Interviewer: The target is a phage integrase SAM-like domain-containing protein from Chitinophaga skermanii.

Target sequence: MHTTIFKEIWQRDIMPLQGTTIKTQTRQLTNEIVAVTGTHLTRISSNHRESSIPYEKFEIVFNELLKNGTITRKQIDTLNKSIHPKIRAASIMMAVFVKVKGTHYIHETGELVWLDSF

Starting nanobody, numbered sequentially: QVQLQESGGGLVQAGGSLRLSCAASGSSFIIINMGWYRQAPGKEREFVAGINLNGDTNYADSVKGRFTISRDNDTVYLQMNSLKPEDTAVYYCAAKEFRGGGVVDREIYWGQGTQVTVSS

A model of the two together, with the target as the first chain:
């Protein structure tokens, strides 16, 4: 059975977030998802600031999740640090990945786990 | 380690129903996936249905609309309706364990199997 390709996950689980509000996992801060295109996700944070996150950054994080079977917000932050050091994207990216079918967030450890399928 | 005990198999006429159950025990960790496979005489074991920790389900095309998988903690059920003679097989429970932290072994555990026989 073919495992998931991130472009398909993006279309299936992430693009439909457009027009919704989601919350970060630890601080429960609201983010309005104003646009999700083939190239980026745009959100308005709880501080009323708009920012965009490229598709490529989500793909890099997802590939790390698949490679290790798990990922934390700290690991996401490390992956993104060299590209957007001023943007606190790790928290919103985690909140987005929690919406992806096949993931499970463990609140006690802060780990996002890839459940996979048979 | 993880032990899986199936029950609910038997003999049923075509068009009938059966409900399989499988309880997992002996796990010190999270069971992230449970499911069912089946093996008919002379054939390879094939996937039937799976359910993950979040309740997401997936099914083989041959059983969609007739079989329903469900889960309560570490017990998985397979409701089999509109049974056909080609559903005759030994049904095996399967489970995947997540041991926490990083890329730790995700062992698949298997039950001993339960016979389902559908007569015409």
């Amino acid at each position: 059975m073919h495992t998931t390709i991130f472009k398909e996950i993006w279309q299936r689980d992430i693009m439909p977030l457009q027009g919704t509000t989601i919350k970060t996992q630890t601080r429960q801060l609201t983010n309005e998802i104003v646009a999700v295109t083939g190239t980026h996700l745009t959100r308005i944070s709880s501080n009323h600031r708009e920012s965009s996150i490229p598709y490529e950054k989500f793909e890099i994080v997802f590939n790390e999740l698949l490679k290790n079977g798990t990922i934390t917000r700290k690991q996401i932050d490390t992956l993104n640090k060299s590209i957007h050091p001023k943007i606190r994207a790790a928290s919103i990216m985690m909140a987005v990945f929690v919406k992806v079918k096949g993931t499970h967030y463990i609140h006690e450890t802060g780990e996002l786990v890839w459940l996979d399928s048979f | 380690q993880v032990q899986l005990q199936e029950s609910g198999g038997g003999l049923v006429q075509a068009g009938g129903s059966l409900r399989l159950s499988c309880a997992a025990s002996g796990s010190s960790f999270i069971i992230i996936n449970m499911g069912w496979y089946r093996q008919a005489p002379g054939k390879e074991r094939e996937f039937v249905a799976g359910i993950n920790l979040n309740g997401d389900t997936n099914y083989a095309d041959s059983v969609k609309g007739r079989f329903t998988i469900s889960r309560d903690n570490d017990t998985v059920y397979l409701q089999m309706n509109s049974l056909k003679p080609e559903d005759t097989a030994v049904y095996y429970c399967a489970a995947k364990e997540f041991r926490g932290g990083g890329v730790v072994d995700r062992e698949i555990y298997w039950g001993q199997g339960t016979q389902v026989t559908v007569s015409s």

Designer: All structures and binding changes here are computed predictions, unconfirmed by measurement.

Interviewer: What comes of changing the binder's isoleucine 31 to leucine and asparagine 33 to glutamate, in CDR1?

Designer: The pair is predicted to be tolerated, and the starting design remains the baseline. Neither residue at 31 steadily touches the target. Glu33 trades hydrogen bonds to the backbone of target Leu115 and Asp116 for one to that of Phe118, perhaps an even exchange.

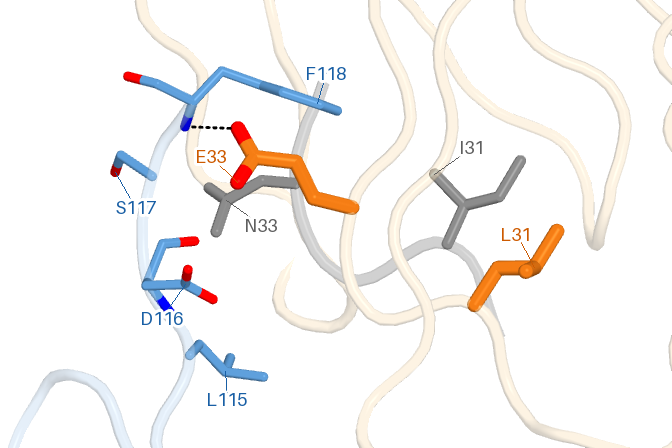
Asparagine 33 to glutamate and isoleucine 31 to leucine, with old side chains gray, new ones orange and target residues 115–118 blue. Dashes in these pictures mark polar contacts in a single prediction; a bond that most other predictions lack is treated as absent in the text.

Interviewer: And glycine 102 to alanine with isoleucine 108 to leucine, in CDR3?

Designer: Predicted binding is about the same, so neither is kept. Gly102 only grazes target Asn68 and Thr70, and alanine finds no steady partner. Leu108 rests more fully against target Phe118, while binder Lys96 loses a hydrogen bond to target Ser117's backbone.

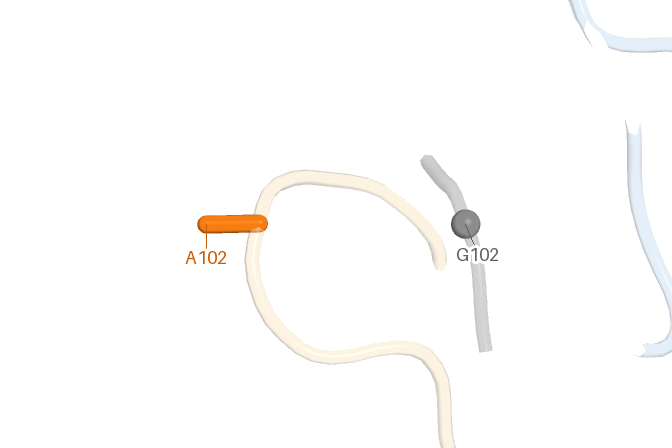
Glycine 102 to alanine, with the old binder overlaid on the new pose and no target residue close enough to draw.

Interviewer: What about asparagine 33 to valine and phenylalanine 98 to tyrosine?

Designer: The modelled interface improves, making this the baseline. Val33 gives up asparagine's hydrogen bonds but still meets target Phe118. In CDR3, Phe98 touches just target Val113, whereas Tyr98 also reaches Thr70, Ile106 and Glu111, its hydroxyl allowing a hydrogen bond to that glutamate. Binder Phe29 gains contact with Ile106 too. Tyrosine's wider reach is a plausible explanation, though the edits come together.

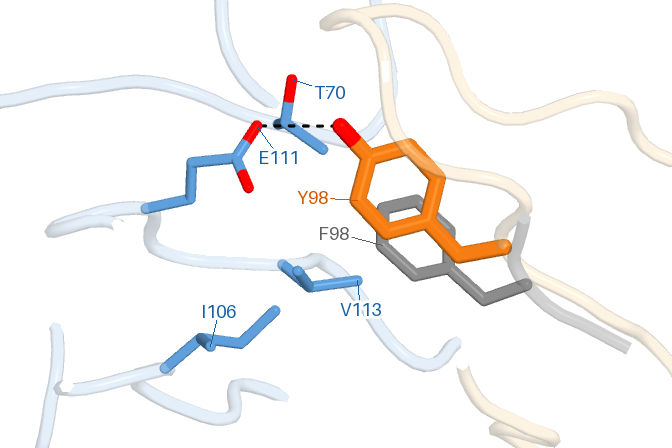
Phenylalanine 98 to tyrosine, with target Thr70, Ile106, Glu111 and Val113.

Interviewer: How does leucine 53 to tyrosine fare alongside tyrosine 98 to arginine?

Designer: That variant is a poorer predicted binder and is set aside. In CDR2, Tyr53 keeps leucine's partners, target His104 and Leu115. Arg98 forms a salt bridge with target Glu111 but leaves Thr70 and Ile106, suggesting that charge may not replace the ring's broad contact.

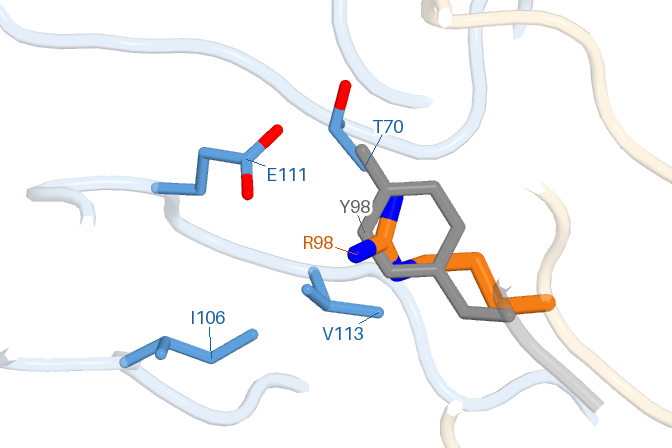
Tyrosine 98 to arginine, with target Thr70, Ile106, Glu111 and Val113.

Interviewer: Suppose CDR1 takes phenylalanine 29 to leucine and isoleucine 30 to valine?

Designer: These are predicted to impair binding, so the baseline stands. Position 29 shifts from target Ile106 to Thr109, while position 30 only brushes Ile106 either way. The smaller side chains may cover that hydrophobic spot less well.

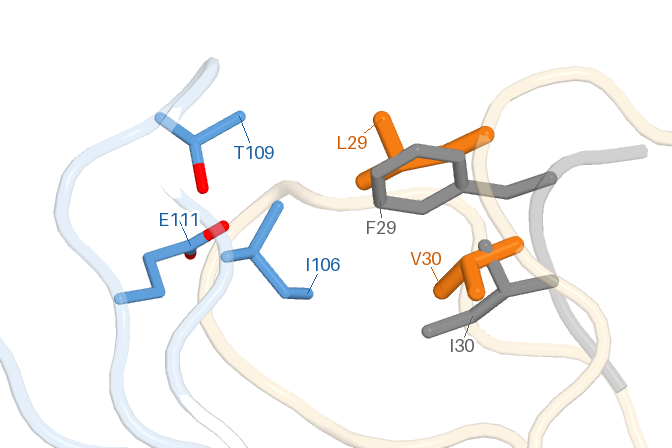
Phenylalanine 29 to leucine and isoleucine 30 to valine, with target Ile106, Thr109 and Glu111.

Interviewer: What happens with isoleucine 30 to leucine and glycine 102 to arginine?

Designer: They are predicted to be tolerated, leaving the baseline unchanged. Leu30 settles against target Ile106 as binder Phe29 leaves it. Arg102 meets target Asn68 but loses the backbone hydrogen bond that glycine makes to Thr70 in this baseline. Binder Tyr98 bonds to Thr70 instead, which may compensate.

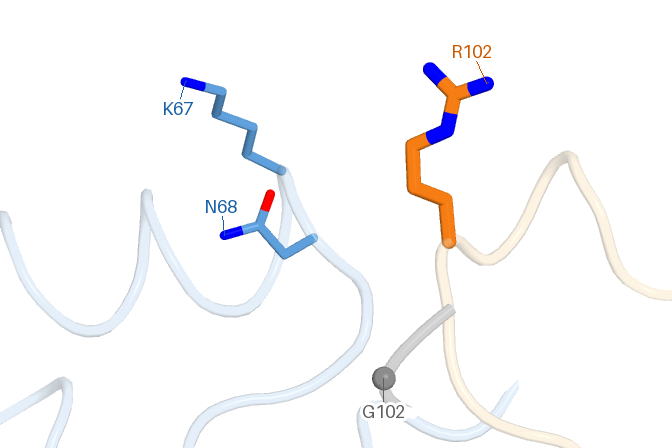
Glycine 102 to arginine near target Lys67 and Asn68, with the old binder overlaid on the new pose.

Interviewer: And isoleucine 32 to valine with glycine 102 to asparagine?

Designer: The modelled interface deteriorates, and both are dropped. Val32 still touches target Leu115, while Asn102 swaps the Thr70 bond for contact with target Lys67. Binder Gly101 gains backbone hydrogen bonds, but Tyr98 loses its packing against target Ile106 and Glu111, which may matter more.

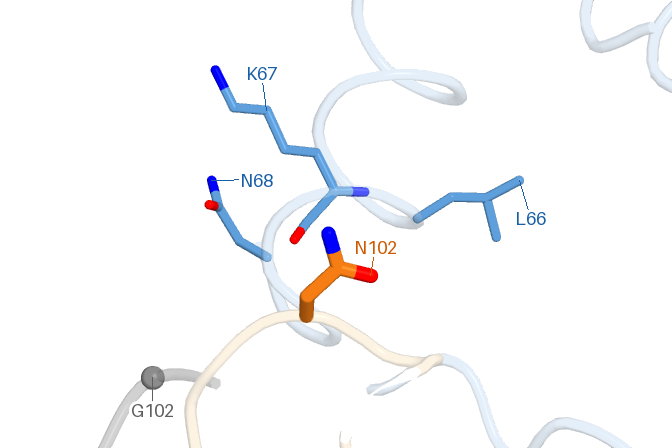
Glycine 102 to asparagine near target Leu66, Lys67 and Asn68, with the old binder overlaid on the new pose.

Interviewer: In CDR2, what about asparagine 52 to aspartate and leucine 53 to isoleucine?

Designer: This is a far better predicted binder and becomes the baseline. The edited positions keep their target partners, Leu115 for both and His104 for 53. Elsewhere, binder Val33 reaches Leu115, Asn58 hydrogen-bonds to target Phe118's backbone, and Lys96 moves its backbone bond from target Ser117 to Asp116. The binder may sit more snugly along this stretch, but the contacts don't fully explain so large a gain or single out either edit.

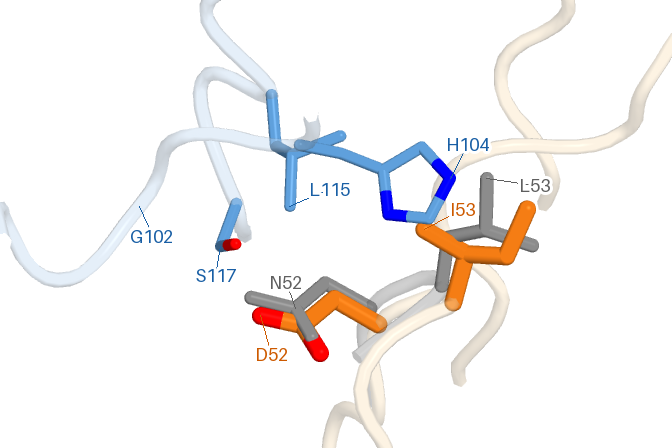
Leucine 53 to isoleucine and asparagine 52 to aspartate, with target Gly102, His104, Leu115 and Ser117.

Interviewer: What follows from arginine 106 to leucine and isoleucine 108 to phenylalanine, in CDR3?

Designer: They are predicted to be severely damaging and are not kept. Arg106 hydrogen-bonds to target Leu66's backbone, which leucine's side chain cannot do, and Leu106 has no steady partner. Phe108 meets target Phe118 as isoleucine does. Losing the polar anchor may be costly, although the added bulk at 108 could contribute.

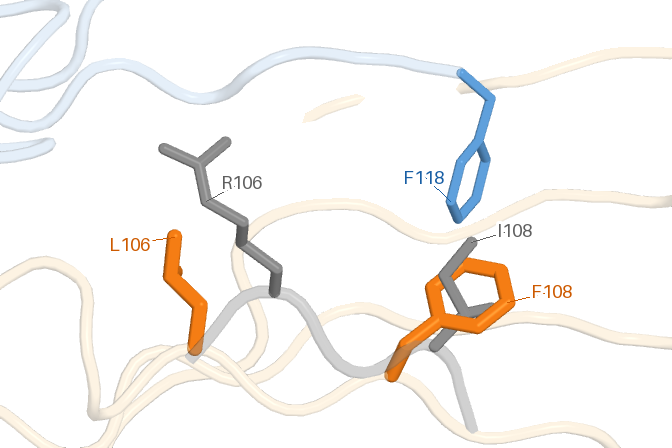
Arginine 106 to leucine and isoleucine 108 to phenylalanine, with target Phe118 and the old binder overlaid on the new pose.

Interviewer: How about aspartate 56 to tyrosine with glycine 102 to threonine?

Designer: The result is a poorer predicted binder, so the baseline holds. In CDR2, Tyr56 lies against target Lys101, which aspartate hardly reaches. Thr102 trades the Thr70 bond for contact with target Asn68, and binder Val104 loses its backbone bond to Asn68. The loop may be disturbed, though alanine and arginine at 102 are tolerated in other pairings.

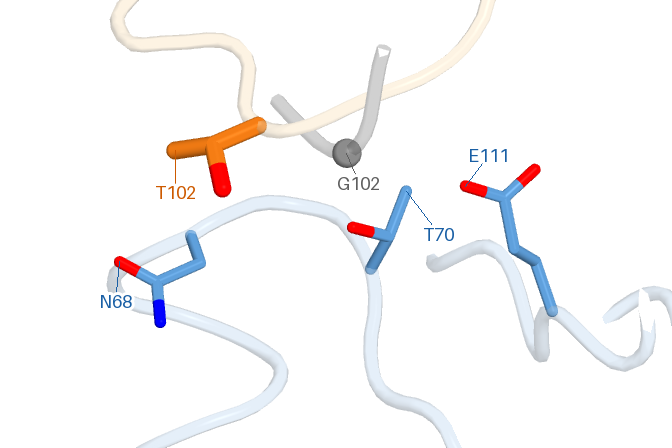
Glycine 102 to threonine, with target Asn68, Thr70 and Glu111.

Interviewer: And tyrosine 98 to proline with arginine 106 to phenylalanine?

Designer: The modelled interface deteriorates sharply, and both are discarded. Pro98 retains none of tyrosine's contacts and may constrain the loop. Phe106 touches target Val113 but loses the bond to Leu66, so two likely anchors go at once.

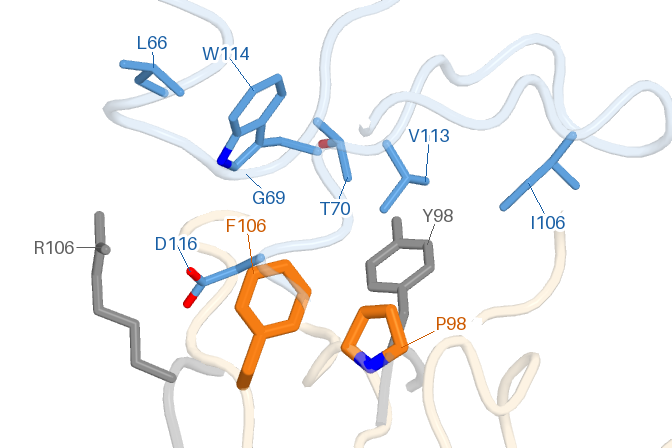
Arginine 106 to phenylalanine and tyrosine 98 to proline, with target residues including Leu66, Thr70, Ile106 and Val113.

Interviewer: What if leucine takes two positions, isoleucine 53 to leucine and tyrosine 98 to leucine?

Designer: That is predicted to impair binding, so the baseline stays. Leu53 still meets target His104 and Leu115. Leu98 keeps target Thr70 and Val113 but misses Ile106 and Glu111, suggesting that hydrophobicity alone is insufficient there. Undoing the earlier edit at 53 may also count.

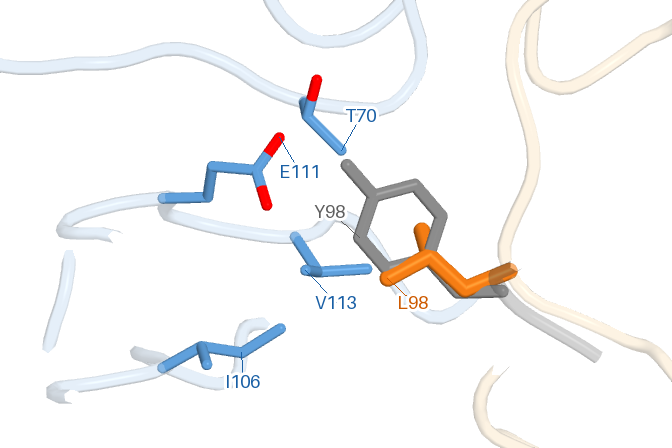
Tyrosine 98 to leucine, with target Thr70, Ile106, Glu111 and Val113.

Interviewer: What do glycine 35 to histidine and asparagine 54 to leucine do?

Designer: They give a much poorer predicted binder, which is set aside. It has no reliable placement, so its contacts are unknown. In the baseline, Asn54 in CDR2 hydrogen-bonds to target His104 and the backbone of Thr103, bonds a leucine side chain cannot supply. Gly35 in CDR1 skims target Phe118, where histidine might crowd the ring.

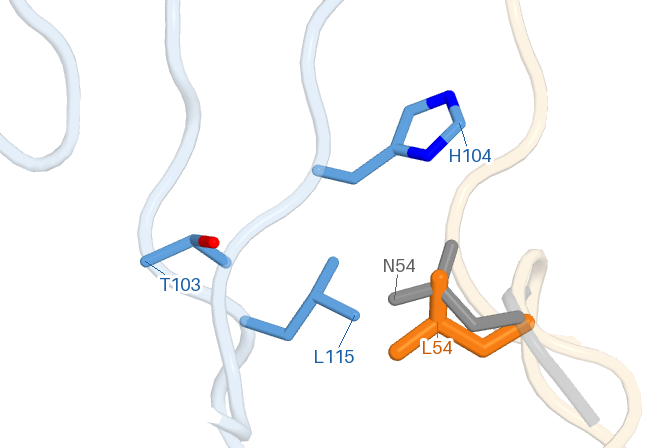
Asparagine 54 to leucine, with target Thr103, His104 and Leu115.

Interviewer: And aspartate 52 to glutamate with valine 104 to glutamine?

Designer: The pair is predicted to be damaging and is dropped. The longer Glu52 adds a hydrogen bond to target Ser117, but binder Val33 and Ile53 lose touch with target Leu115. In CDR3, Gln104 loses valine's backbone bond to target Asn68 and contact with Gly69. These losses apparently outweigh the new bond.

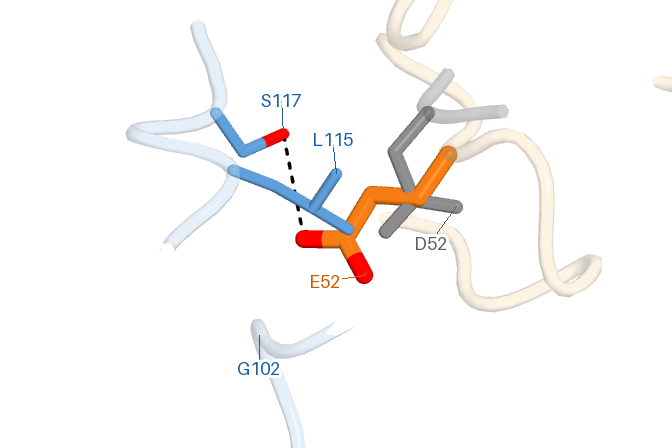
Aspartate 52 to glutamate, with target Gly102, Leu115 and Ser117.

Interviewer: How do valine 33 to leucine and tyrosine 98 to histidine fare?

Designer: They are predicted to impair binding greatly, and neither is kept. Leu33 retains target Ser117 and Phe118 but loses Leu115, while binder Asn58 loses its bond to Phe118. His98 holds target Thr70 and Val113 without reaching Ile106 or Glu111. Leucine may fit its site poorly, and histidine's ring may be too short.

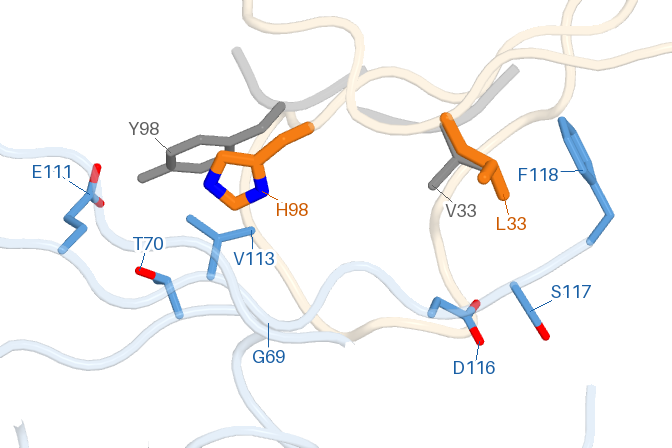
Tyrosine 98 to histidine and valine 33 to leucine, with target residues including Thr70, Glu111, Val113 and Phe118.

Interviewer: What about alanine 95 to leucine and tyrosine 98 to glutamine?

Designer: The modelled interface deteriorates, so the baseline remains. Position 95 in CDR3 scarcely touches target Phe118 with either residue. Gln98 keeps only target Val113, and binder Gly102 and Val104 lose their backbone hydrogen bonds. A flexible polar chain seems a weak substitute for the ring.

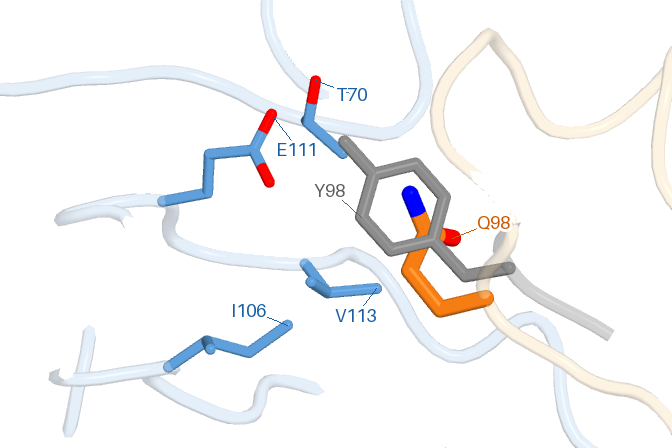
Tyrosine 98 to glutamine, with target Thr70, Ile106, Glu111 and Val113.

Interviewer: And isoleucine 53 to histidine with alanine 94 to valine?

Designer: This is a far poorer predicted binder and is not adopted. Its position on the target is uncertain, so any explanation is tentative. Histidine puts a polar ring where Ile53 meets target His104 and Leu115. Valine adds bulk where Ala94, at the base of CDR3, already touches target Phe118.

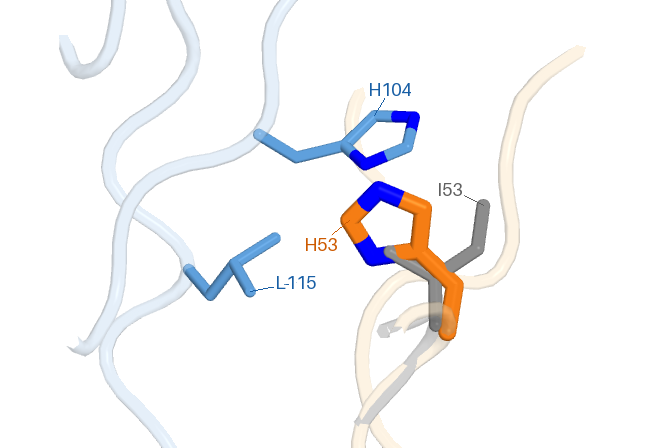
Isoleucine 53 to histidine, with target His104 and Leu115 and the variant overlaid on the earlier design's pose.

Interviewer: Which design comes out best overall?

Designer: The one carrying asparagine 33 to valine, asparagine 52 to aspartate, leucine 53 to isoleucine and phenylalanine 98 to tyrosine. It is a far better predicted binder than the start, with a confidently modelled interface.

Final sequence: QVQLQESGGGLVQAGGSLRLSCAASGSSFIIIVMGWYRQAPGKEREFVAGIDINGDTNYADSVKGRFTISRDNDTVYLQMNSLKPEDTAVYYCAAKEYRGGGVVDREIYWGQGTQVTVSS

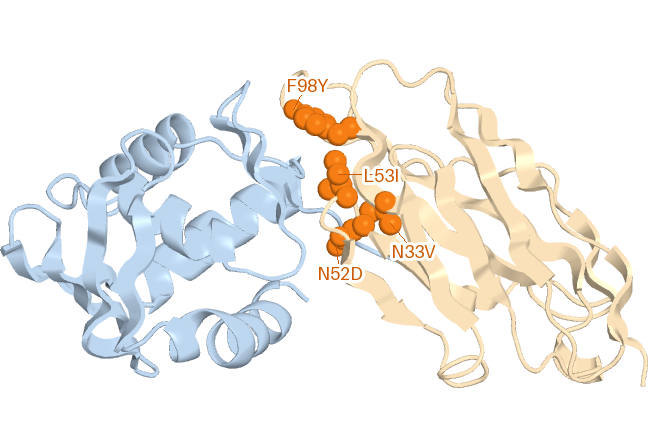
The whole final complex, with the target pale blue, the binder pale orange and side chains that differ from the start as orange spheres.

Interviewer: What does this target want from a binder?

Designer: The predictions favor close, largely hydrophobic cover for target Leu115 and Phe118. Binder Ile32, Val33, Asp52 and Ile53 meet the leucine, while Val33, framework Tyr37 and Phe47, Ala94 and Ile108 surround the phenylalanine. They also favor tyrosine at 98, spanning target Thr70, Ile106, Glu111 and Val113, with binder Phe29 and Ile30 against Ile106.

Polar anchors complete the modelled fit: binder Asn54 to target Thr103 and His104, Asn58 to Phe118's backbone, Lys96 in a salt bridge with Asp116, and Gly102, Val104 and Arg106 hydrogen-bonding to the target's 66–70 stretch.

Since every edit comes paired, lessons about single positions are inferences. Still, the predictions argue against replacing Tyr98, putting hydrophobic residues at 54 or 106, lengthening Val33 or Asp52, and adding bulk at 35 or 94 beside target Phe118.